How do you cover a greasy patch of protein when positive charges line its edge? That was the problem posed by this site on RNA polymerase subunit sigma-70 from Bacteroidota. Its largely helical surface offered tyrosine, leucine, methionine and isoleucine to pack against, but lysines and arginines stood close by, and such groups are costly to remove from water without a partner.

The target sequence: MKNETQQKFGNLIKENQLLILKVSRIYTSTPQDCQDLFQEIVIQIWRAFPSFKGNSKITSWMYKIAIYTALMRVRKEKSALRFQDINDISENIIQVSYEPSDDENLEKLYTAISKLNLVEKAIVMLYLDGKSYDEMEEIIGINAGNLRVKMSRIKDKLKQLV

The starting design, a minibinder of 74 residues: SSDSKEFLESMFEILMEEAEEIIKRNGNNPKHPEKIEELMSLMIRLEIAMEEDDPEKAKEVMKELEELLKKLEQ

Predicted starting complex, target first:
Amino acid sequence: MKNETQQKFGNLIKENQLLILKVSRIYTSTPQDCQDLFQEIVIQIWRAFPSFKGNSKITSWMYKIAIYTALMRVRKEKSALRFQDINDISENIIQVSYEPSDDENLEKLYTAISKLNLVEKAIVMLYLDGKSYDEMEEIIGINAGNLRVKMSRIKDKLKQLV
Amino acid sequence: SSDSKEFLESMFEILMEEAEEIIKRNGNNPKHPEKIEELMSLMIRLEIAMEEDDPEKAKEVMKELEELLKKLEQ
Repeated sequence: MKNETQQKFGNLIKENQLLILKVSRIYTSTPQDCQDLFQEIVIQIWRAFPSFKGNSKITSWMYKIAIYTALMRVRKEKSALRFQDINDISENIIQVSYEPSDDENLEKLYTAISKLNLVEKAIVMLYLDGKSYDEMEEIIGINAGNLRVKMSRIKDKLKQLV
Repeated sequence: SSDSKEFLESMFEILMEEAEEIIKRNGNNPKHPEKIEELMSLMIRLEIAMEEDDPEKAKEVMKELEELLKKLEQ
């Protein structure tokens, strides 16, 4: 029998797995890395879930954890590249299939986003998900006025890439 | 200079490792859950400052991060 917390968590993940998948896809380049990041985000949300007090929207809270988790993974990858790490262990624990969309325009958009830097990826992803600049400031800590300027530049970059 | 950048990158790694360890220790039952959320926010801000190659902003965020880490160790 699952306790109430486990059932609430399962429902939260089920209802928001597209949020987690978007973050996982934008910050990785292979299906395996996307699956690994997805699972890491789910774990971090689980660990933090008992502490959520409702001071913010649940999706903003989830985005903060997801972005934190993604950035920490990228930081470790940058360190590994400097020291040349040989890692060949394959794990077949659980795979979430990364399936490209049939929509050719959507795939072009994801490809263009993949060329943005880490900050720009976070901004555009939150913008496309309908977050206000004030909500983005709450999530990633960049001033709302600065976010507006950065988003304008990102739109120009994306227009040139499409 | 290259020495100054190397020092900043070393401090970044040290502080991020300390912060990550505190989050791991406090994940299931944090004494100060709002401070853990603040810690994640500061780590995001520091990563952003480093990515934008803004050493003055990075130093500012590192100071805030170090102060928060001190409080969490008390």

All the structures and binding outcomes here were computational predictions, and none was measured.

In the starting model, the binder's first helix laid M16 and I23 against target M72 and Y68, respectively, and offered glutamates to target R75 and K76. Its second helix ran past target K64, Y68 and L71 toward V119, I140 and I142. Each variant was compared with the reference, meaning the best design up to that point.

## Variant 1: E47T

E47T, in the binder's second helix, had a positive predicted effect. Both the glutamate and the threonine rested against target L71, so the partner stayed the same. Plausibly, a small neutral side chain with a methyl group suited that leucine better than a carboxylate did. The swap was carried forward into the reference.

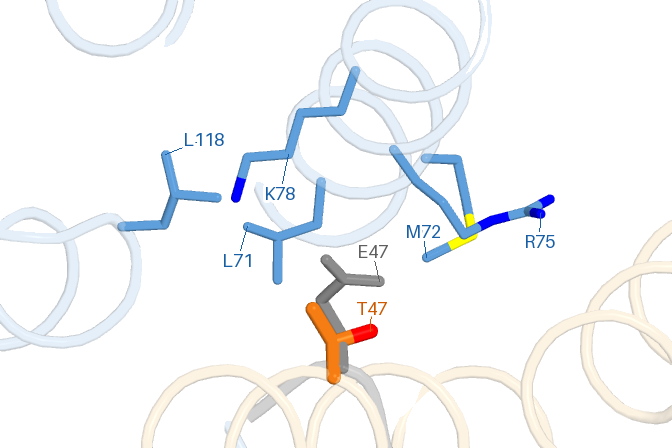
E47T beside target L71, M72 and R75, with the old side chain in gray, the new one in orange and target residues in blue. These views use one predicted model apiece and draw its polar contacts as dashes; the text counts only contacts that most of the models share.

## Variant 2: E52K

For E52K, farther along the same helix, the predicted effect was negative. Binder E52 had formed a salt bridge with target K150, whereas the lysine variant could not be placed reliably. Trading an attraction for two neighboring positive charges was the likely cost, and E52 stayed.

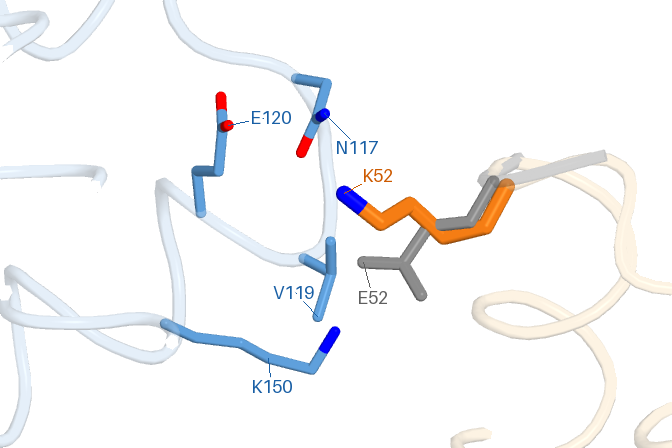
E52K with target V119, E120 and K150.

## Variant 3: E13W

E13W put tryptophan on the first helix, and the predicted effect was negative. The glutamate had paired with target R75, but the ring only grazed R75 and S79. Binder I44 also lost its contact with target L71. Although tryptophan can stack against arginine, here it apparently gained too little to repay the lost salt bridge.

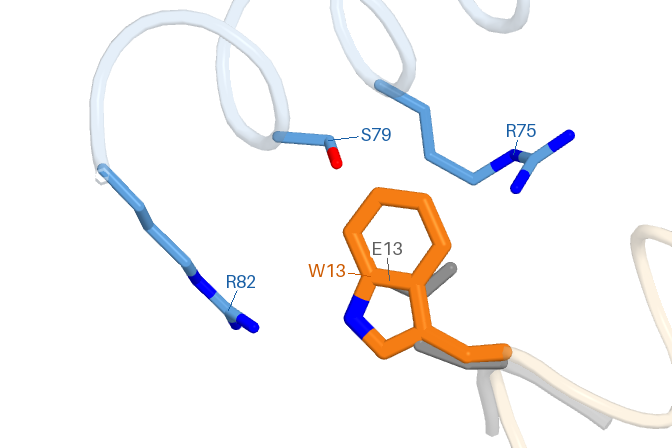
E13W near target R75, S79 and R82.

## Variant 4: R45D

Reversing a charge on the second helix with R45D gave a negative predicted effect. The arginine had lain against G141 in a target loop, while aspartate hardly reached I140 and G141. The shorter side chain probably gave up useful packing, though the swap changed length and charge together.

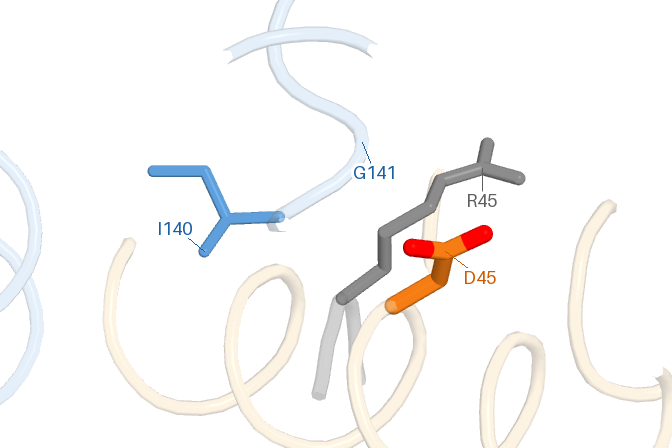
R45D alongside target I140 and G141.

## Variant 5: E51L

The predicted effect of E51L, on the second helix, was strongly negative. Binder E51 had done two jobs, forming a salt bridge with target K78 and leaning on L118. With leucine, no dependable binding arrangement emerged. Leucine could in principle supply the packing, which pointed to the carboxylate as the missing ingredient.

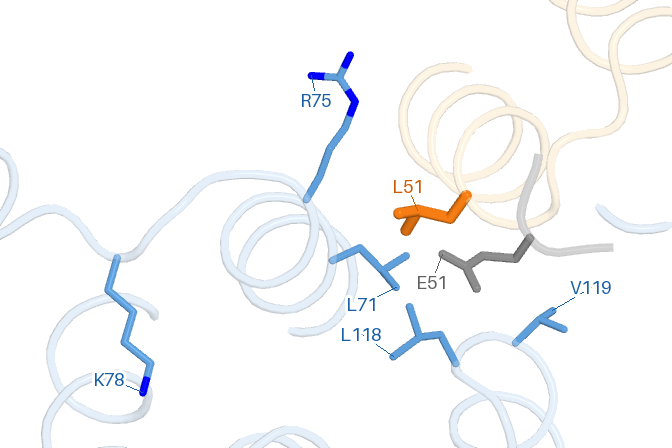
E51L among target K78, L118 and V119.

## Variant 6: I48K

I48K introduced a charge into the second helix, with a strongly negative predicted effect. The isoleucine had nestled against target V119 and I142, and without it the binder's placement became uncertain. A lysine in that spot would presumably have had to shed water among hydrocarbon side chains that offered its charge nothing in return.

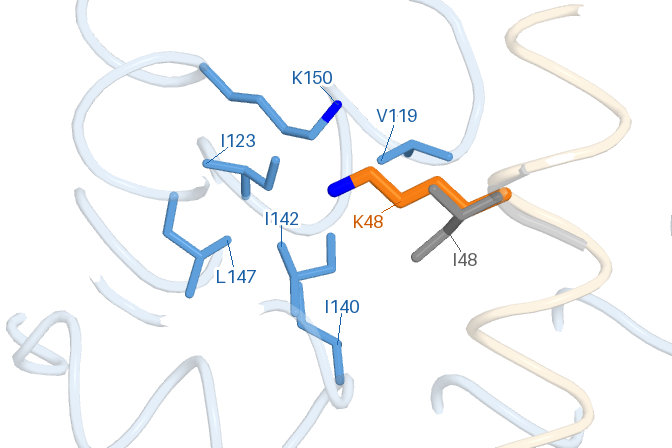
I48K, overlaid on the earlier design's pose, with target V119, I140, I142 and K150.

## Variant 7: E34D

E34D shortened an acidic side chain early in the second helix, and the predicted effect was essentially neutral. Neither residue kept a consistent contact with the target. Elsewhere, a salt bridge that the reference made between binder E17 and target R75 disappeared, without an evident penalty. The swap was not carried forward.

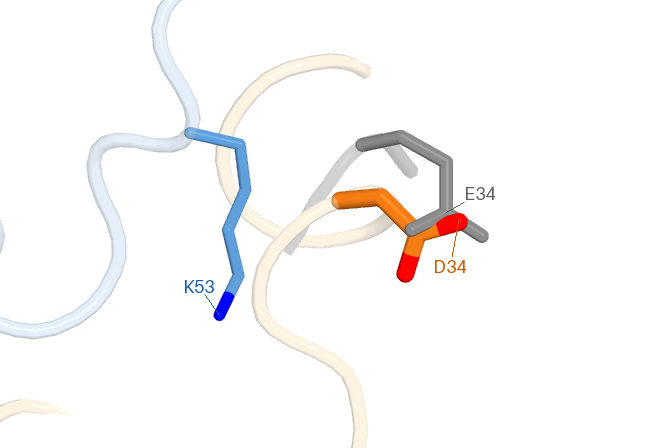
E34D shown with target K53.

## Variant 8: E51V

With E51V on the second helix, the predicted effect was strongly negative. The glutamate's contacts with target K78 and L118 gave way to a complex too uncertain to interpret. Valine is a poorer helix former than leucine, but since both fared badly, their shared inability to pair with K78 was the simpler explanation.

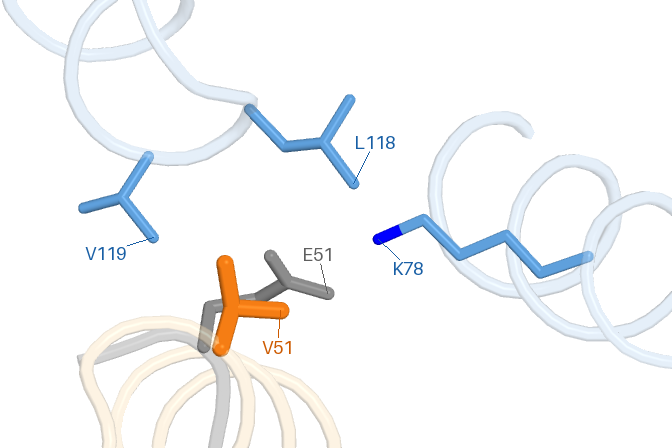
E51V, superimposed on the earlier design's pose, beside target K78, L118 and V119.

## Variant 9: E51K

E51K reversed the charge at that position and had a negative predicted effect. Lysine could not replace the salt bridge to target K78, and again the binder had no well-defined placement. The setback was smaller than with leucine or valine, a difference the contacts did not explain. What all three swaps had in common was removal of the acid.

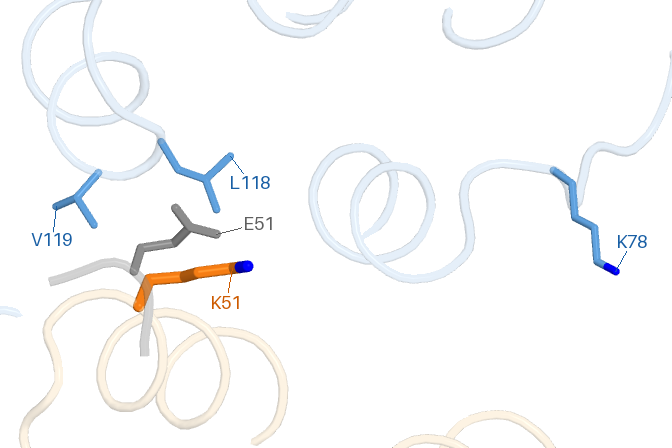
E51K with target K78, L118 and V119.

## Variant 10: E17I

On the first helix, E17I produced a negative predicted effect. Binder E17 had formed a salt bridge with target R75, while isoleucine found no lasting partner. A new salt bridge appeared between binder K24 and target D85, but it seemingly did not compensate for the loss at R75.

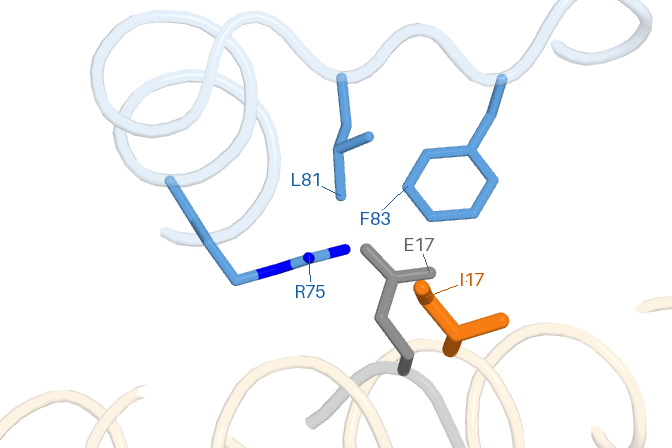
E17I near target R75, L81 and F83.

## Variant 11: E52Q

E52Q exchanged an acid for its amide on the second helix, and the predicted effect was negative. Where glutamate had paired with target K150, glutamine merely brushed K150 and V119. This was an instructive comparison, because the side chain kept nearly the same shape. Together with E52K, it suggested that the negative charge itself mattered.

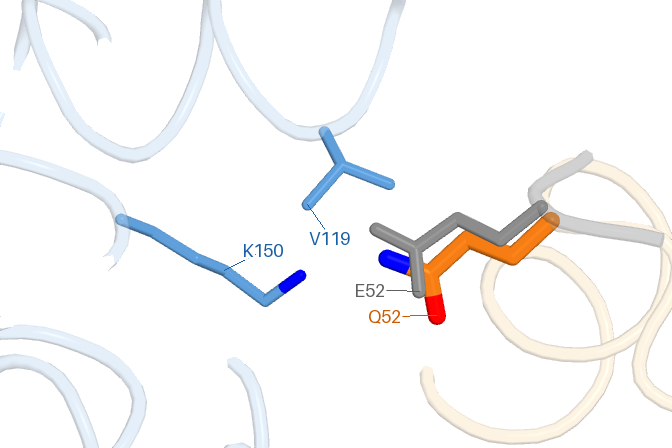
E52Q next to target V119 and K150.

## Variant 12: E37R

A strongly negative predicted effect followed from E37R, early in the second helix. Binder E37 had bridged to target K64 in the starting design, but in the reference it only skimmed W61 and K64. The arginine variant could not be positioned with confidence. Repulsion from K64 may have contributed, although such light contacts did not explain so large a loss.

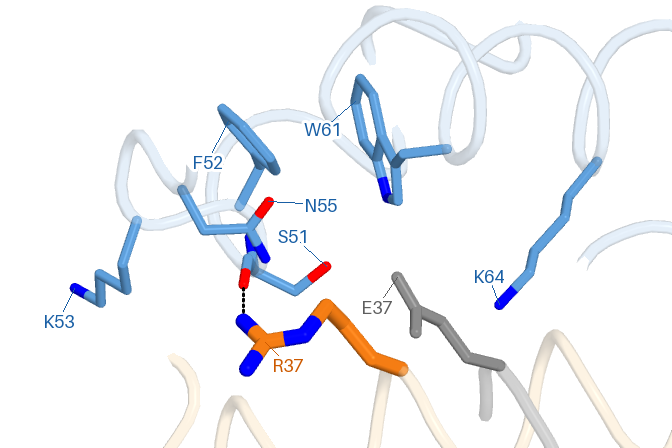
E37R with target K53, W61 and K64.

## Variant 13: E17D

E17D shortened an acidic side chain on the first helix, and the predicted effect was positive. Aspartate kept the salt bridge that glutamate had made with target R75, so the contacts alone did not explain the gain. With one less rotatable bond, it may have given up less freedom on pairing. The reference now carried E47T+E17D.

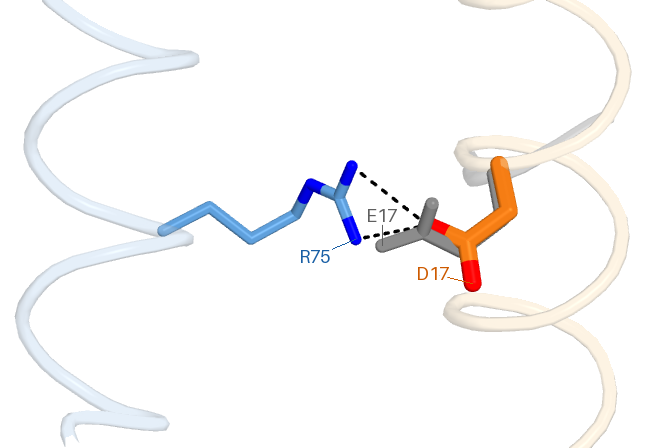
E17D alongside target R75.

## Variant 14: M40Y

For M40Y, on the second helix, the predicted effect was negative. Methionine had rested on target Y68, and tyrosine reached A48 and I65 as well. However, the first helix's contacts changed too. Binder E13 and D17 lost their salt bridges to target R75, and binder M16 lost its packing there. In exchange, binder E9 paired with R75, while binder M16 packed against target Y68 and binder E20 hydrogen-bonded to it.

The larger ring may have shifted how the binder sat, gaining local contact at the expense of a better arrangement around R75. M40 was retained.

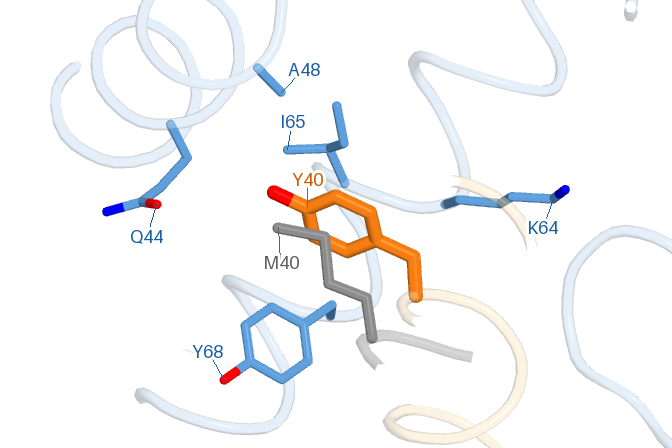
M40Y among target A48, I65 and Y68.

## Variant 15: R45Y

R45Y placed tyrosine on the second helix, with a strongly positive predicted effect. Arginine had contacted target G141. The tyrosine lay against E138, I140 and G141 and formed a hydrogen bond to the backbone of E138. A broad ring tipped with a hydroxyl seemed well suited to a surface offering both packing and accessible backbone, which the short aspartate had scarcely reached. The swap joined E47T+E17D in the reference.

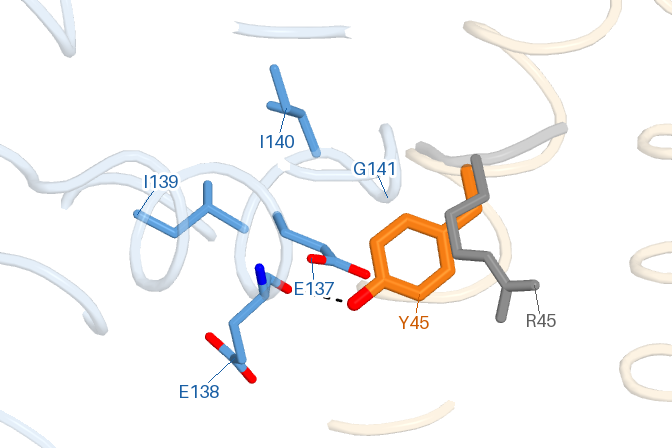
R45Y beside target E138, I140 and G141.

## Variant 16: E20Q

E20Q neutralized an acid on the first helix, and the predicted effect was strongly negative. Binder E20 had formed salt bridges with both R75 and K76 of the target, while the glutamine variant yielded no trustworthy arrangement. An amide can still hydrogen-bond, but it probably could not stand in for a charge shared by these basic neighbors. E20 stayed.

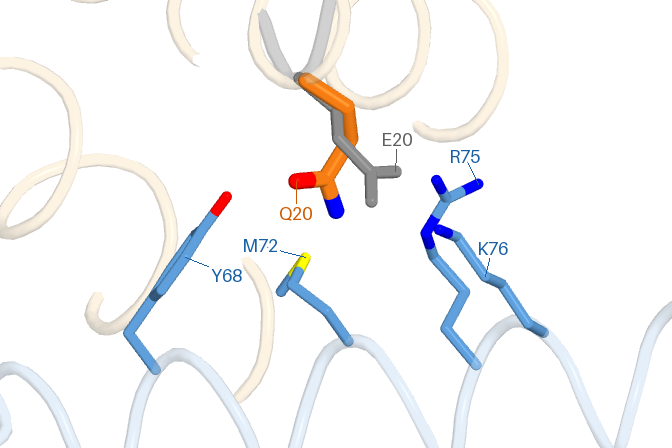
E20Q, placed on the earlier design's pose, with target Y68, M72, R75 and K76.

## What the predictions favored

The best design carried E47T+E17D+R45Y, and relative to the start their combined predicted effect was strongly positive.

Its sequence: SSDSKEFLESMFEILMDEAEEIIKRNGNNPKHPEKIEELMSLMIYLTIAMEEDDPEKAKEVMKELEELLKKLEQ

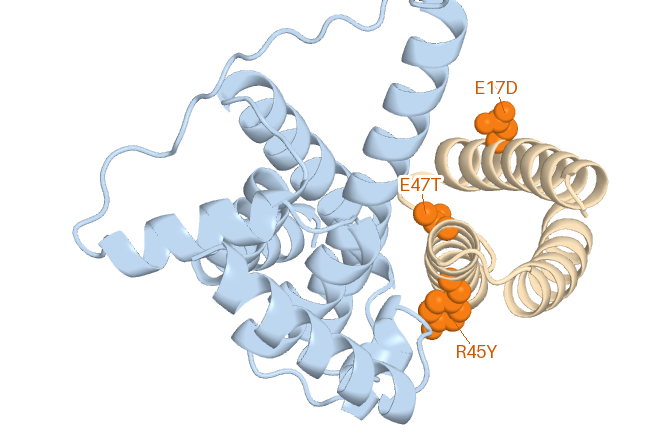
The whole final complex, with the target in pale blue, the binder in pale orange and the side chains changed by E47T+E17D+R45Y as orange spheres.

So what did this target want from a binder? The predictions favored an uncharged center. Binder M16, I23, M40, M43 and I44 covered the surface around target Y68, L71 and M72, although only M40 among them was varied. Beside target L71, threonine was preferred to glutamate at binder position 47. Position 48 called for a hydrophobic side chain against target V119 and I142, and position 45 did best with tyrosine, which combined packing with a hydrogen bond to the target backbone.

Around that center, the predictions favored acids facing the target's basic residues. Binder E13 and D17 met R75, binder E20 met both R75 and K76, and binder E51 and E52 met K78 and K150, respectively.

The changes to avoid, for predicted binding, were removing those paired charges, even with a look-alike amide, putting a positive charge at binder position 37 or 48, and shortening position 45 to aspartate. Tyrosine at position 40 was also disfavored, as its added packing came with a disturbance of the salt bridges around target R75.